# Fitting a helical minibinder to a guanylyltransferase

A protein surface that mixes nonpolar and charged groups poses a double problem. A binder must cover the nonpolar atoms with side chains of matching shape, while leaving the neighbouring charges either exposed to water or paired with suitable partners. Here the surface belongs to 3-phospho-D-glycerate guanylyltransferase from a Rhodospirillaceae bacterium, and the binder is a 63-residue helical protein.

Target sequence: MWAVLPAKDFRNAKERLSPALSPAERQDLFAAMLEDVLAAAADAPSLAGILVLTRDAKAAEIAGRYGARVEDEPANDGQSAAVTRGAQHLIEAGIDSILTLPGDTPNLRASEIETIIARHDSQPAMSIVPSHDERGSNCIALSPPDLIPFHFGHDSLAPHLDEAAKRNIEPLIHHDLPGLALDIDTPADLALLLESDADTRARAYLEASGIAERFAAEANRPGAA

Starting binder sequence: MTFKERLRKVKKAGKKVLGNDDPYYLIEFAMYFFIFQRKNPDEAKKISLEDIAKLFEEYKKSQ

Modelled complex:
């Protein structure tokens, strides 16, 4: 099984974090999160390889440090198109199964990837990990890699489950993988990351950069104590 | 005070003011409050937690 990781353009990443973080801070956080995800994937012994799909030179450099295969995206045409191209190239290389990974789940553990692979059914099979808000699709394992079309984006869980239903595929849904379920998209997600005890590069960045301290500062308020 | 300690205190206060005990909603409120204080330090000294909670509720409706 190969992991497939579409990596966002860092320059325009995570606009929903703009109330909390500067553009430079958002870019640095994404680099740290991507590294956390790649480190977890590289430590998963049941993964035969990692395919990173990106136009971003920094994402490509980070991916190379973890032994990932890097494919340049020919266009900025969205995550679903990128993963579809990556899946097709892996099929052509004789790969029978893929597992998609997001670049923004810093608490991902190699053991969570191993759990998905160990539980994944015989072909034809789909496994899926919802986002922590139960609306998104943070991981999809497919055997064969093109079993369903991809519908990444806002509220993507329902359309992915619908594609499985249309094909009479009963997906295995994982509700017990908290690292993979926590994608960092909003200021509230930053708080969840800082509240966690995970030893991650993303959390270390938020602490070393002074971001955590800046939100820890207390304004004078009557009765706050 | 650490970030975790401050977050806990503001979530507890938010639970009372908002009348809502959903953990993620309270974290959203706490981060809204911290960002408000950073961006509006002088106004934050003058405004009550109840008034900030009303602003948060209006913000959530516009999302």
């Amino acid at each position: 099984m190969w992991a497939v990781l579409p990596a966002k353009d860092f320059r325009n990443a995570k606009e929903r974090l703009s109330p909390a973080l500067s553009p430079a801070e958002r870019q640095d956080l994404f680099a740290a999160m991507l590294e956390d995800v790649l480190a977890a994937a590289a430590d998963a012994p049941s993964l035969a390889g990692i395919l990173v799909l990106t136009r971003d030179a920094k994402a490509a450099e980070i991916a190379g440090r973890y032994g990932a295969r890097v494919e340049d995206e020919p266009a900025n045409d969205g995550q679903s198109a990128a993963v579809t191209r990556g899946a097709q190239h892996l099929i052509e290389a004789g790969i029978d199964s893929i597992l998609t990974l997001p670049g923004d789940t810093p608490n991902l553990r190699a053991s969570e990837i191993e759990t998905i692979i160990a539980r994944h059914d015989s072909q034809p099979a789909m496994s899926i990990v919802p986002s922590h808000d139960e609306r998104g699709s943070n991981c999809i394992a497919l055997s064969p890699p093109d079993l369903i079309p991809f519908h990444f984006g806002h509220d993507s869980l329902a359309p992915h489950l619908d594609e499985a239903a249309k094909r009479n595929i009963e997906p295995l849904i994982h509700h017990d993988l908290p690292g993979l379920a926590l994608d960092i998209d909003t200021p509230a997600d930053l708080a969840l990351l800082l509240e966690s005890d995970a030893d991650t590069r993303a959390r270390a960045y938020l602490e070393a950069s002074g971001i955590a301290e800046r939100f820890a500062a207390e304004a004078n308020r009557p009765g706050a104590a | 005070m650490t970030f975790k300690e401050r977050l806990r205190k503001v979530k507890k206060a938010g639970k009372k003011v908002l009348g809502n005990d959903d953990p993620y909603y309270l974290i959203e409120f706490a981060m809204y409050f911290f960002i408000f204080q950073r961006k509006n330090p002088d106004e934050a000294k003058k405004i009550s937690l109840e008034d900030i909670a009303k602003l948060f509720e209006e913000y959530k409706k516009s999302q």

All complex structures and effects on binding described here are computed, not measured.

In the starting model, the binder's first two helices form the interface. From helix 1, F3 packs against target A191, L194 and F215, while K4 and K11 form salt bridges with target D197 and E195, respectively. Helix 2 runs from Y24, beside target H132 and L192, to K39, beside target P19. Each variant is built on the best design so far and compared with it. Mutations always refer to the binder.

## The central patch and the supporting scaffold

The first variant, S48L, changes a serine in the loop between helices 3 and 4 that has no lasting contact with the target. Predicted binding is much weaker, and the mutation is discarded. The variant has no reliably modelled binding pose, so contacts cannot explain the loss. One possibility is that the loop needs a small hydroxyl-bearing residue, which can cap the start of the next helix as leucine cannot.

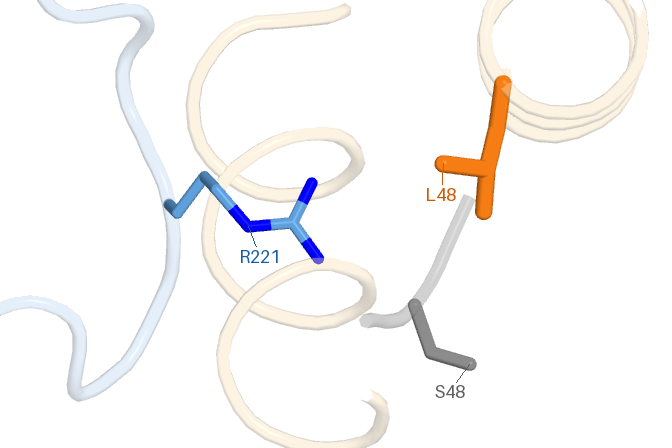
S48L near target R221, with the variant laid onto the earlier pose; in the close-ups, the old side chain is gray, the new one orange and target residues blue. These views use one predicted model apiece and draw its polar contacts as dashes; a bond that most other predictions lack is treated as absent in the text.

M31Y alters the middle of helix 2, where methionine lies against target P187, A191 and F215. Predicted affinity decreases sharply, so M31 stays. Again the model cannot place the binder with confidence. A flexible methionine can mould itself to this nonpolar patch, whereas tyrosine's rigid ring and polar hydroxyl probably fit it poorly.

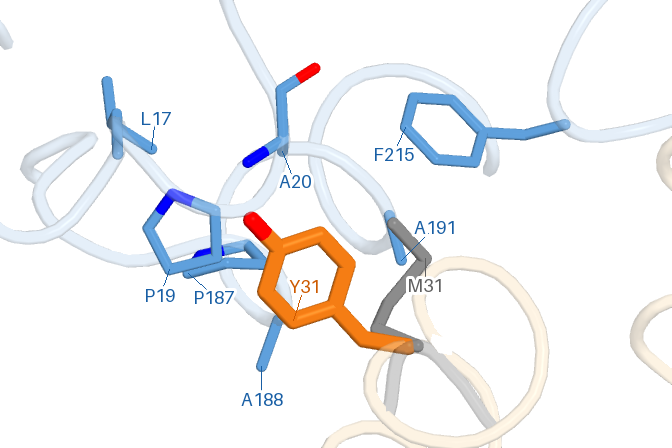
M31Y laid onto the earlier pose, with target residues including P187, A188, A191 and F215.

The next variant combines F33Y in helix 2 with I47M in the loop after helix 3. Neither original residue touches the target consistently. Predicted binding is stronger, and both mutations are carried forward. The new side chains make no steady target contacts either, so the interface offers no explanation. They may adjust the binder's internal packing, but neither can be credited separately.

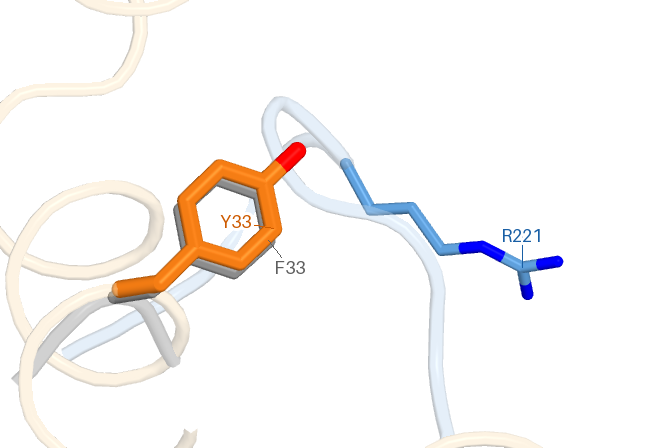
F33Y, shown with target R221.

## The edge near the target's C-terminus

K45S shortens a helix 3 lysine that only grazes target N220. The change is expected to help, and this variant becomes the best design so far. Serine has no persistent contact with the target. The benefit may come from removing a long, positive side chain from the neighbourhood of target R221, although the model shows no direct interaction between the two.

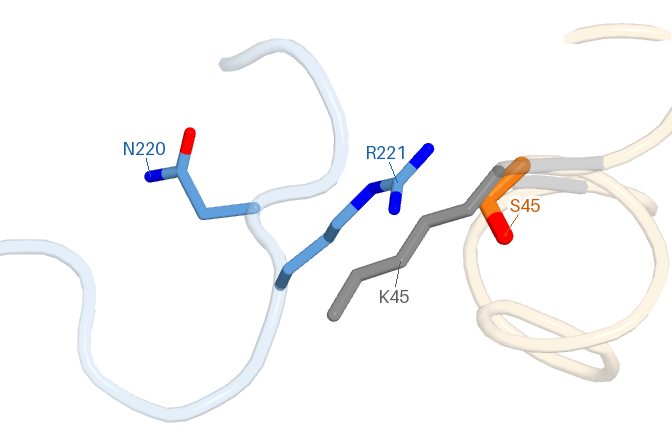
K45S, shown with target N220 and R221.

K61A removes another lysine, this one in helix 4 and away from the target. Predicted affinity is essentially unchanged, and K61 is retained. Alanine is also out of contact, so the choice between the two probably matters little to the interface.

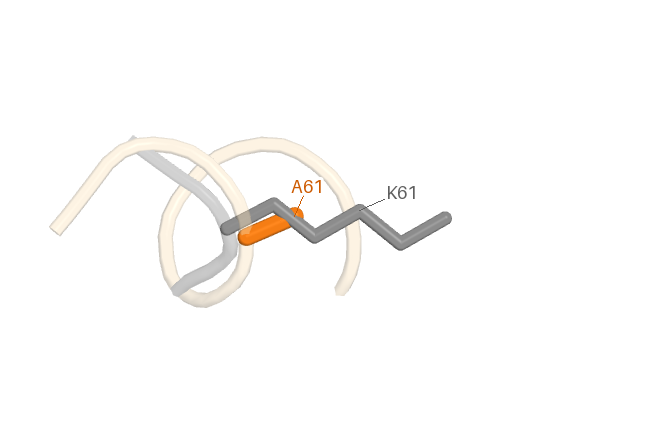
K61A, with no target residue close enough to be drawn.

R38I lies toward the end of helix 2. In the best design so far, this arginine packs against target R214, bringing two positive charges together. With the mutation, predicted affinity increases, and I38 is adopted. Isoleucine still packs against target R214 and also reaches F215, while binder K39 gains a hydrogen bond to the backbone of target P19. The likely advantage is that repulsion disappears while packing is preserved. The hydrocarbon portion of an arginine can be a good partner for a nonpolar side chain.

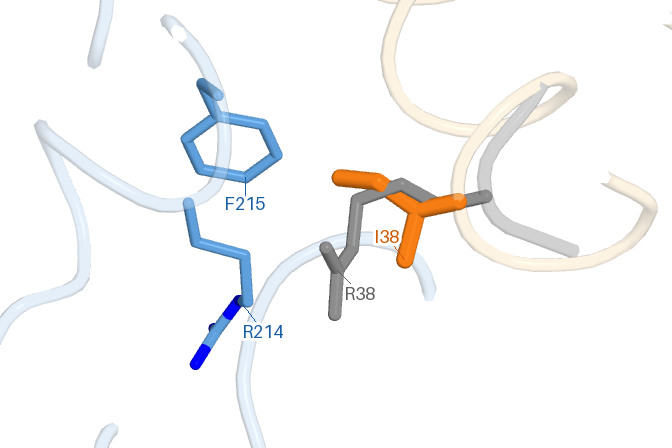
R38I, shown with target R214 and F215.

## The face of the target helix and the binder's periphery

E28A trims a helix 2 glutamate that rests on target A188. Predicted binding becomes far weaker, and the glutamate is kept. The alanine hardly reaches A188, which suggests that side-chain length matters here. Glutamate can pack through its methylene groups even without a salt bridge to the target, though this modest contact may not account for the whole loss.

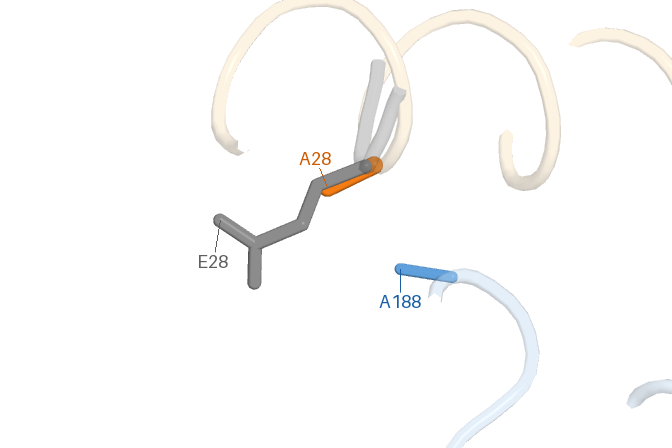
E28A, shown with target A188.

L49D puts a negative charge in helix 4, replacing a leucine with no regular target contact. The variant shows about the same predicted affinity and is not taken forward. Aspartate also stays clear of the target. Elsewhere, binder Y24 loses its hydrogen bond to target T186, so that particular bond appears dispensable in this variant.

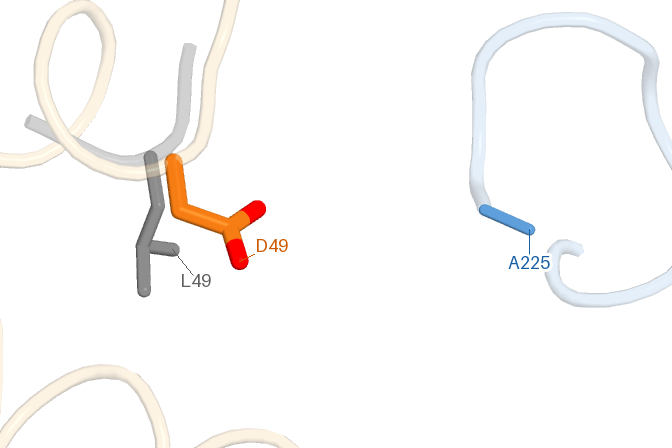
L49D, shown with target A225.

K11E reverses the charge of the helix 1 lysine that pairs with target E195. This is expected to hurt binding greatly, and K11 remains. The new glutamate sits close to E195, probably turning attraction into repulsion. Binder R8 forms a substitute salt bridge with E195, and binder K4 is no longer close to the like charge of target R203, but these adjustments do not make up the predicted loss.

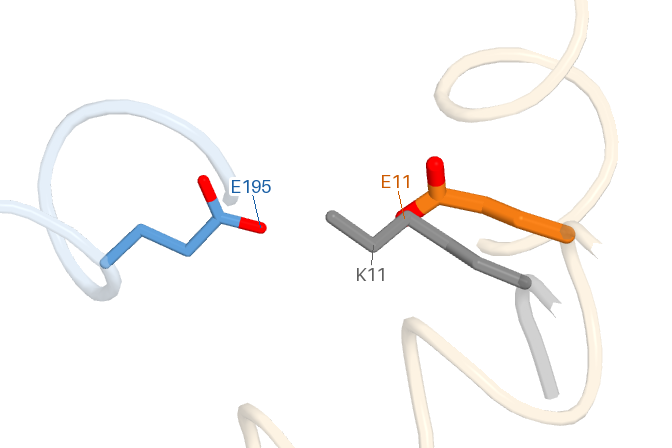
K11E, shown with target E195.

I27V removes one methyl group from a helix 2 residue that packs against target A188 and L192. Predicted binding holds about level, and isoleucine stays. Valine keeps both partners, although binder R6 loses its packing against target E218. Either branched nonpolar side chain seems large enough to cover this part of the target helix.

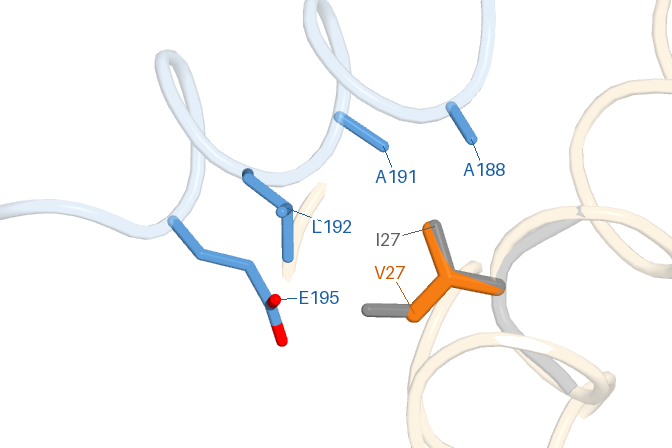
I27V, shown with target A188, A191, L192 and E195.

## Helix 3 and its surroundings

S45N revisits position 45, where the serine makes no steady target contact. There is no appreciable change in predicted affinity, so S45 is retained. Asparagine brushes target N220, much as the original lysine did. Since both serine and asparagine are tolerated, the earlier gain more plausibly reflects shedding lysine's length or charge than any interaction specific to serine.

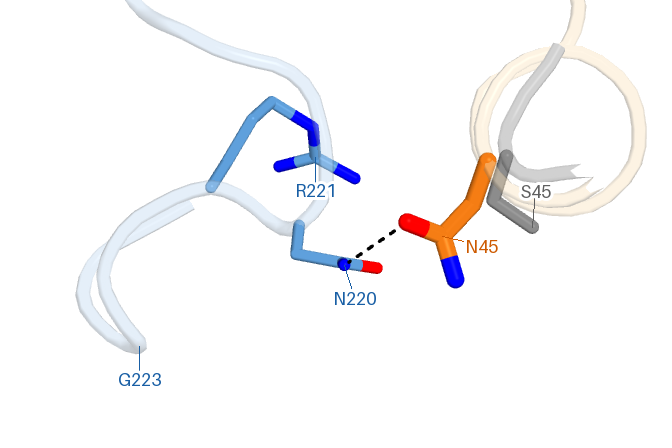
S45N, shown with target N220, R221 and G223.

A44L enlarges the neighbouring helix 3 residue, an alanine that does not engage the target. Predicted affinity falls steeply, and the variant is dropped. No dependable pose emerges, leaving the cause uncertain. Leucine may crowd the binder's own helices and disturb the surface they present.

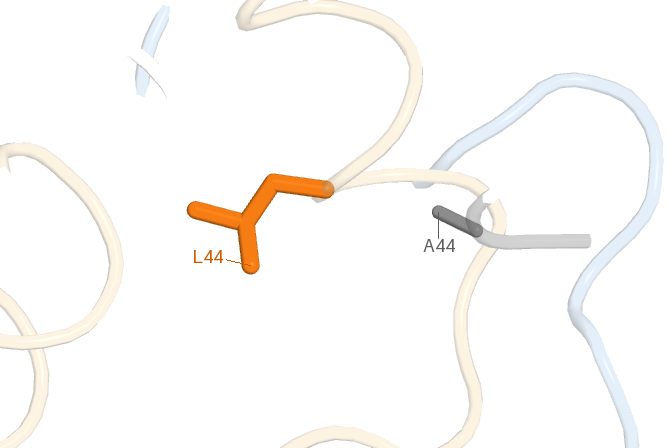
A44L laid onto the earlier pose, with no target residue close enough to be drawn.

## The contacts around target F215 and E195

R6K and F34Y are tested together. Binder R6, in helix 1, hydrogen-bonds to the backbone of target F215 and A217 and packs against A216 and E218. Binder F34, in helix 2, packs against target F215. Predicted binding is much weaker, and neither mutation is kept. Y34 still contacts F215, whereas K6 shifts to a hydrogen bond with the target A216 backbone and packs against A216 and A219. Lysine may be unable to span the backbone oxygens that arginine's broad guanidinium group reaches, or the tyrosine hydroxyl may be poorly accommodated. The paired test cannot separate these possibilities.

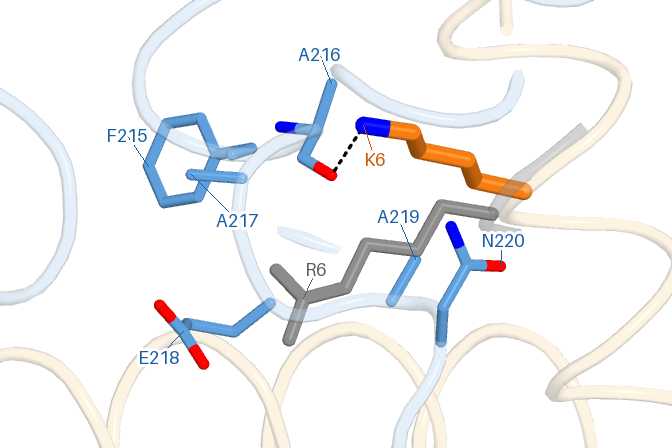
R6K, shown with the target segment from F215 to N220.

Another variant pairs K11R, at the salt bridge to target E195, with P23N, at a helix 2 proline that has no stable target contact. The result is a large decrease in predicted affinity, and the best design so far stands. The binder takes a different pose, in which R11 has no steady target partner and N23 hydrogen-bonds to target D162. Keeping a positive charge at position 11 therefore does not guarantee the salt bridge. Arginine's shape, the loss of proline's backbone constraint, or both could be responsible.

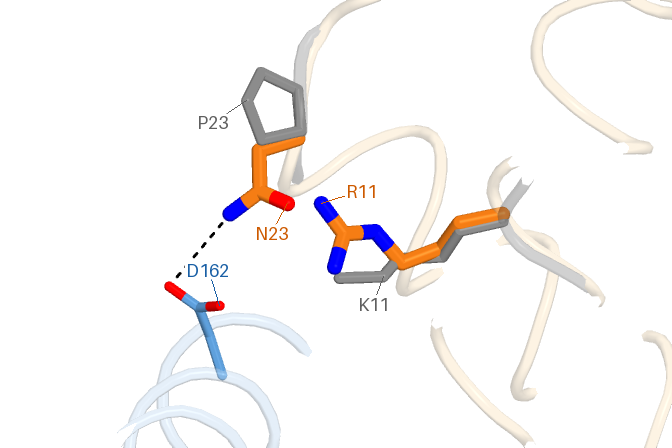
The K11R and P23N variant near target D162, with the old binder laid onto the new pose.

## The target's tail and the adjoining patch

Q37E changes a helix 2 glutamine that now only skims target A219, and it is accompanied by S48T at the noncontacting loop serine. Predicted binding is about as strong as before, so neither is adopted. E37 forms a salt bridge with target R221, which also packs against binder Y33 and hydrogen-bonds to the backbone of binder A44 and M47. T48 remains out of contact. The new interactions may bring no net gain because tethering a probably flexible tail costs conformational freedom.

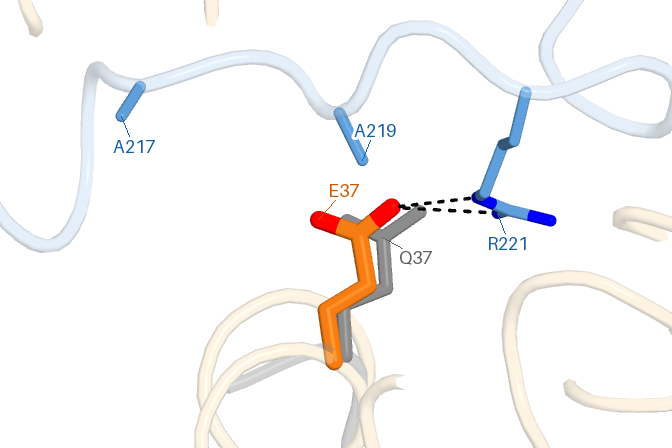
Q37E, shown with target A217, A219 and R221.

S48T appears again alongside D42E in helix 3, with neither original residue holding a target contact. Predicted affinity again changes little, and both are left aside. Neither E42 nor T48 engages the target. The tolerance of threonine in both pairings, set against the loss with leucine, fits the idea that position 48 favors a small, helix-capping side chain.

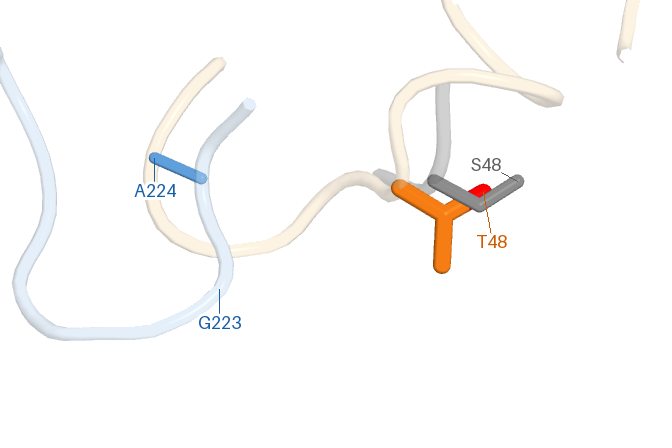
S48T, shown with target G223 and A224.

F34S removes the aromatic ring that lies against target F215. Predicted binding weakens greatly, so F34 is retained. The model yields no trustworthy pose for this variant. Serine probably leaves a gap in the nonpolar packing around F215. Tyrosine preserved that contact but also appeared in a much weaker predicted binder, together with R6K, so phenylalanine is the only supported choice here.

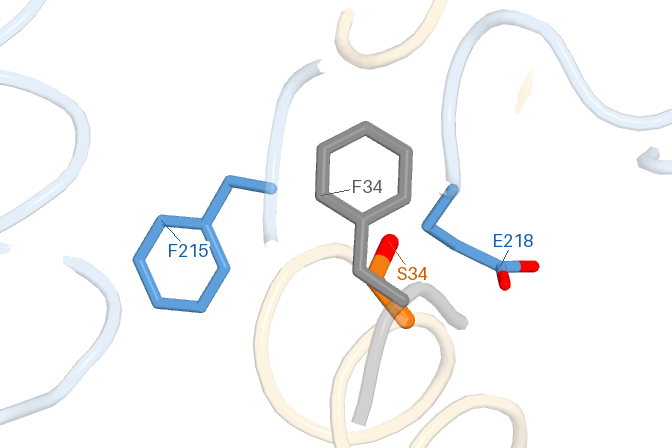
F34S, shown with target F215 and E218.

## The resulting design

The best design overall carries F33Y, R38I, K45S and I47M. Its predicted binding is much stronger than that of the starting design, and its interface is modelled with confidence. Among the mutated residues, only I38 makes steady contact with the target.

Final binder sequence: MTFKERLRKVKKAGKKVLGNDDPYYLIEFAMYYFIFQIKNPDEASKMSLEDIAKLFEEYKKSQ

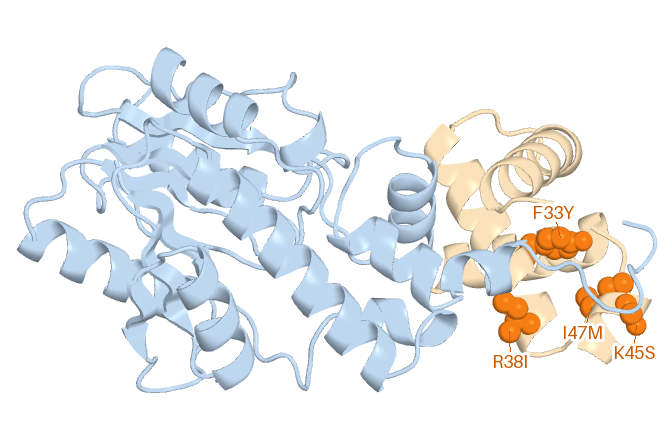
The whole final complex, with the target in pale blue, the binder in pale orange and side chains that differ from the start as orange spheres.

## What this target asks of a binder

The predictions favor close nonpolar packing around target F215 and the helix running from P187 to L194. Binder F3, M31, F34 and I35 supply it, with flexible methionine preferred to tyrosine at 31 and phenylalanine to serine at 34. Position 27 accepts isoleucine or valine, while position 28 favors glutamate's reach over alanine. Binder Y24 adds packing and hydrogen bonds at one end of helix 2, and K39 meets target P19 at the other. The roles of F3, Y24, I35 and K39 rest on modelled contacts alone, as does the salt bridge from binder K4 to target D197.

Around this patch, the favored arrangement has lysine at 11 facing target E195, nonpolar isoleucine at 38 beside target R214, and arginine at 6 along the target backbone, although R6 was never changed on its own. Behind the interface, the predictions favor alanine at 44, a short uncharged polar residue at 45, serine or threonine at 48, and Y33 with M47 as a pair. They argue against placing like charges across the interface, stripping away central packing, or introducing bulky leucine at 44 or 48, and they show no net reward for the added contacts with the target's tail.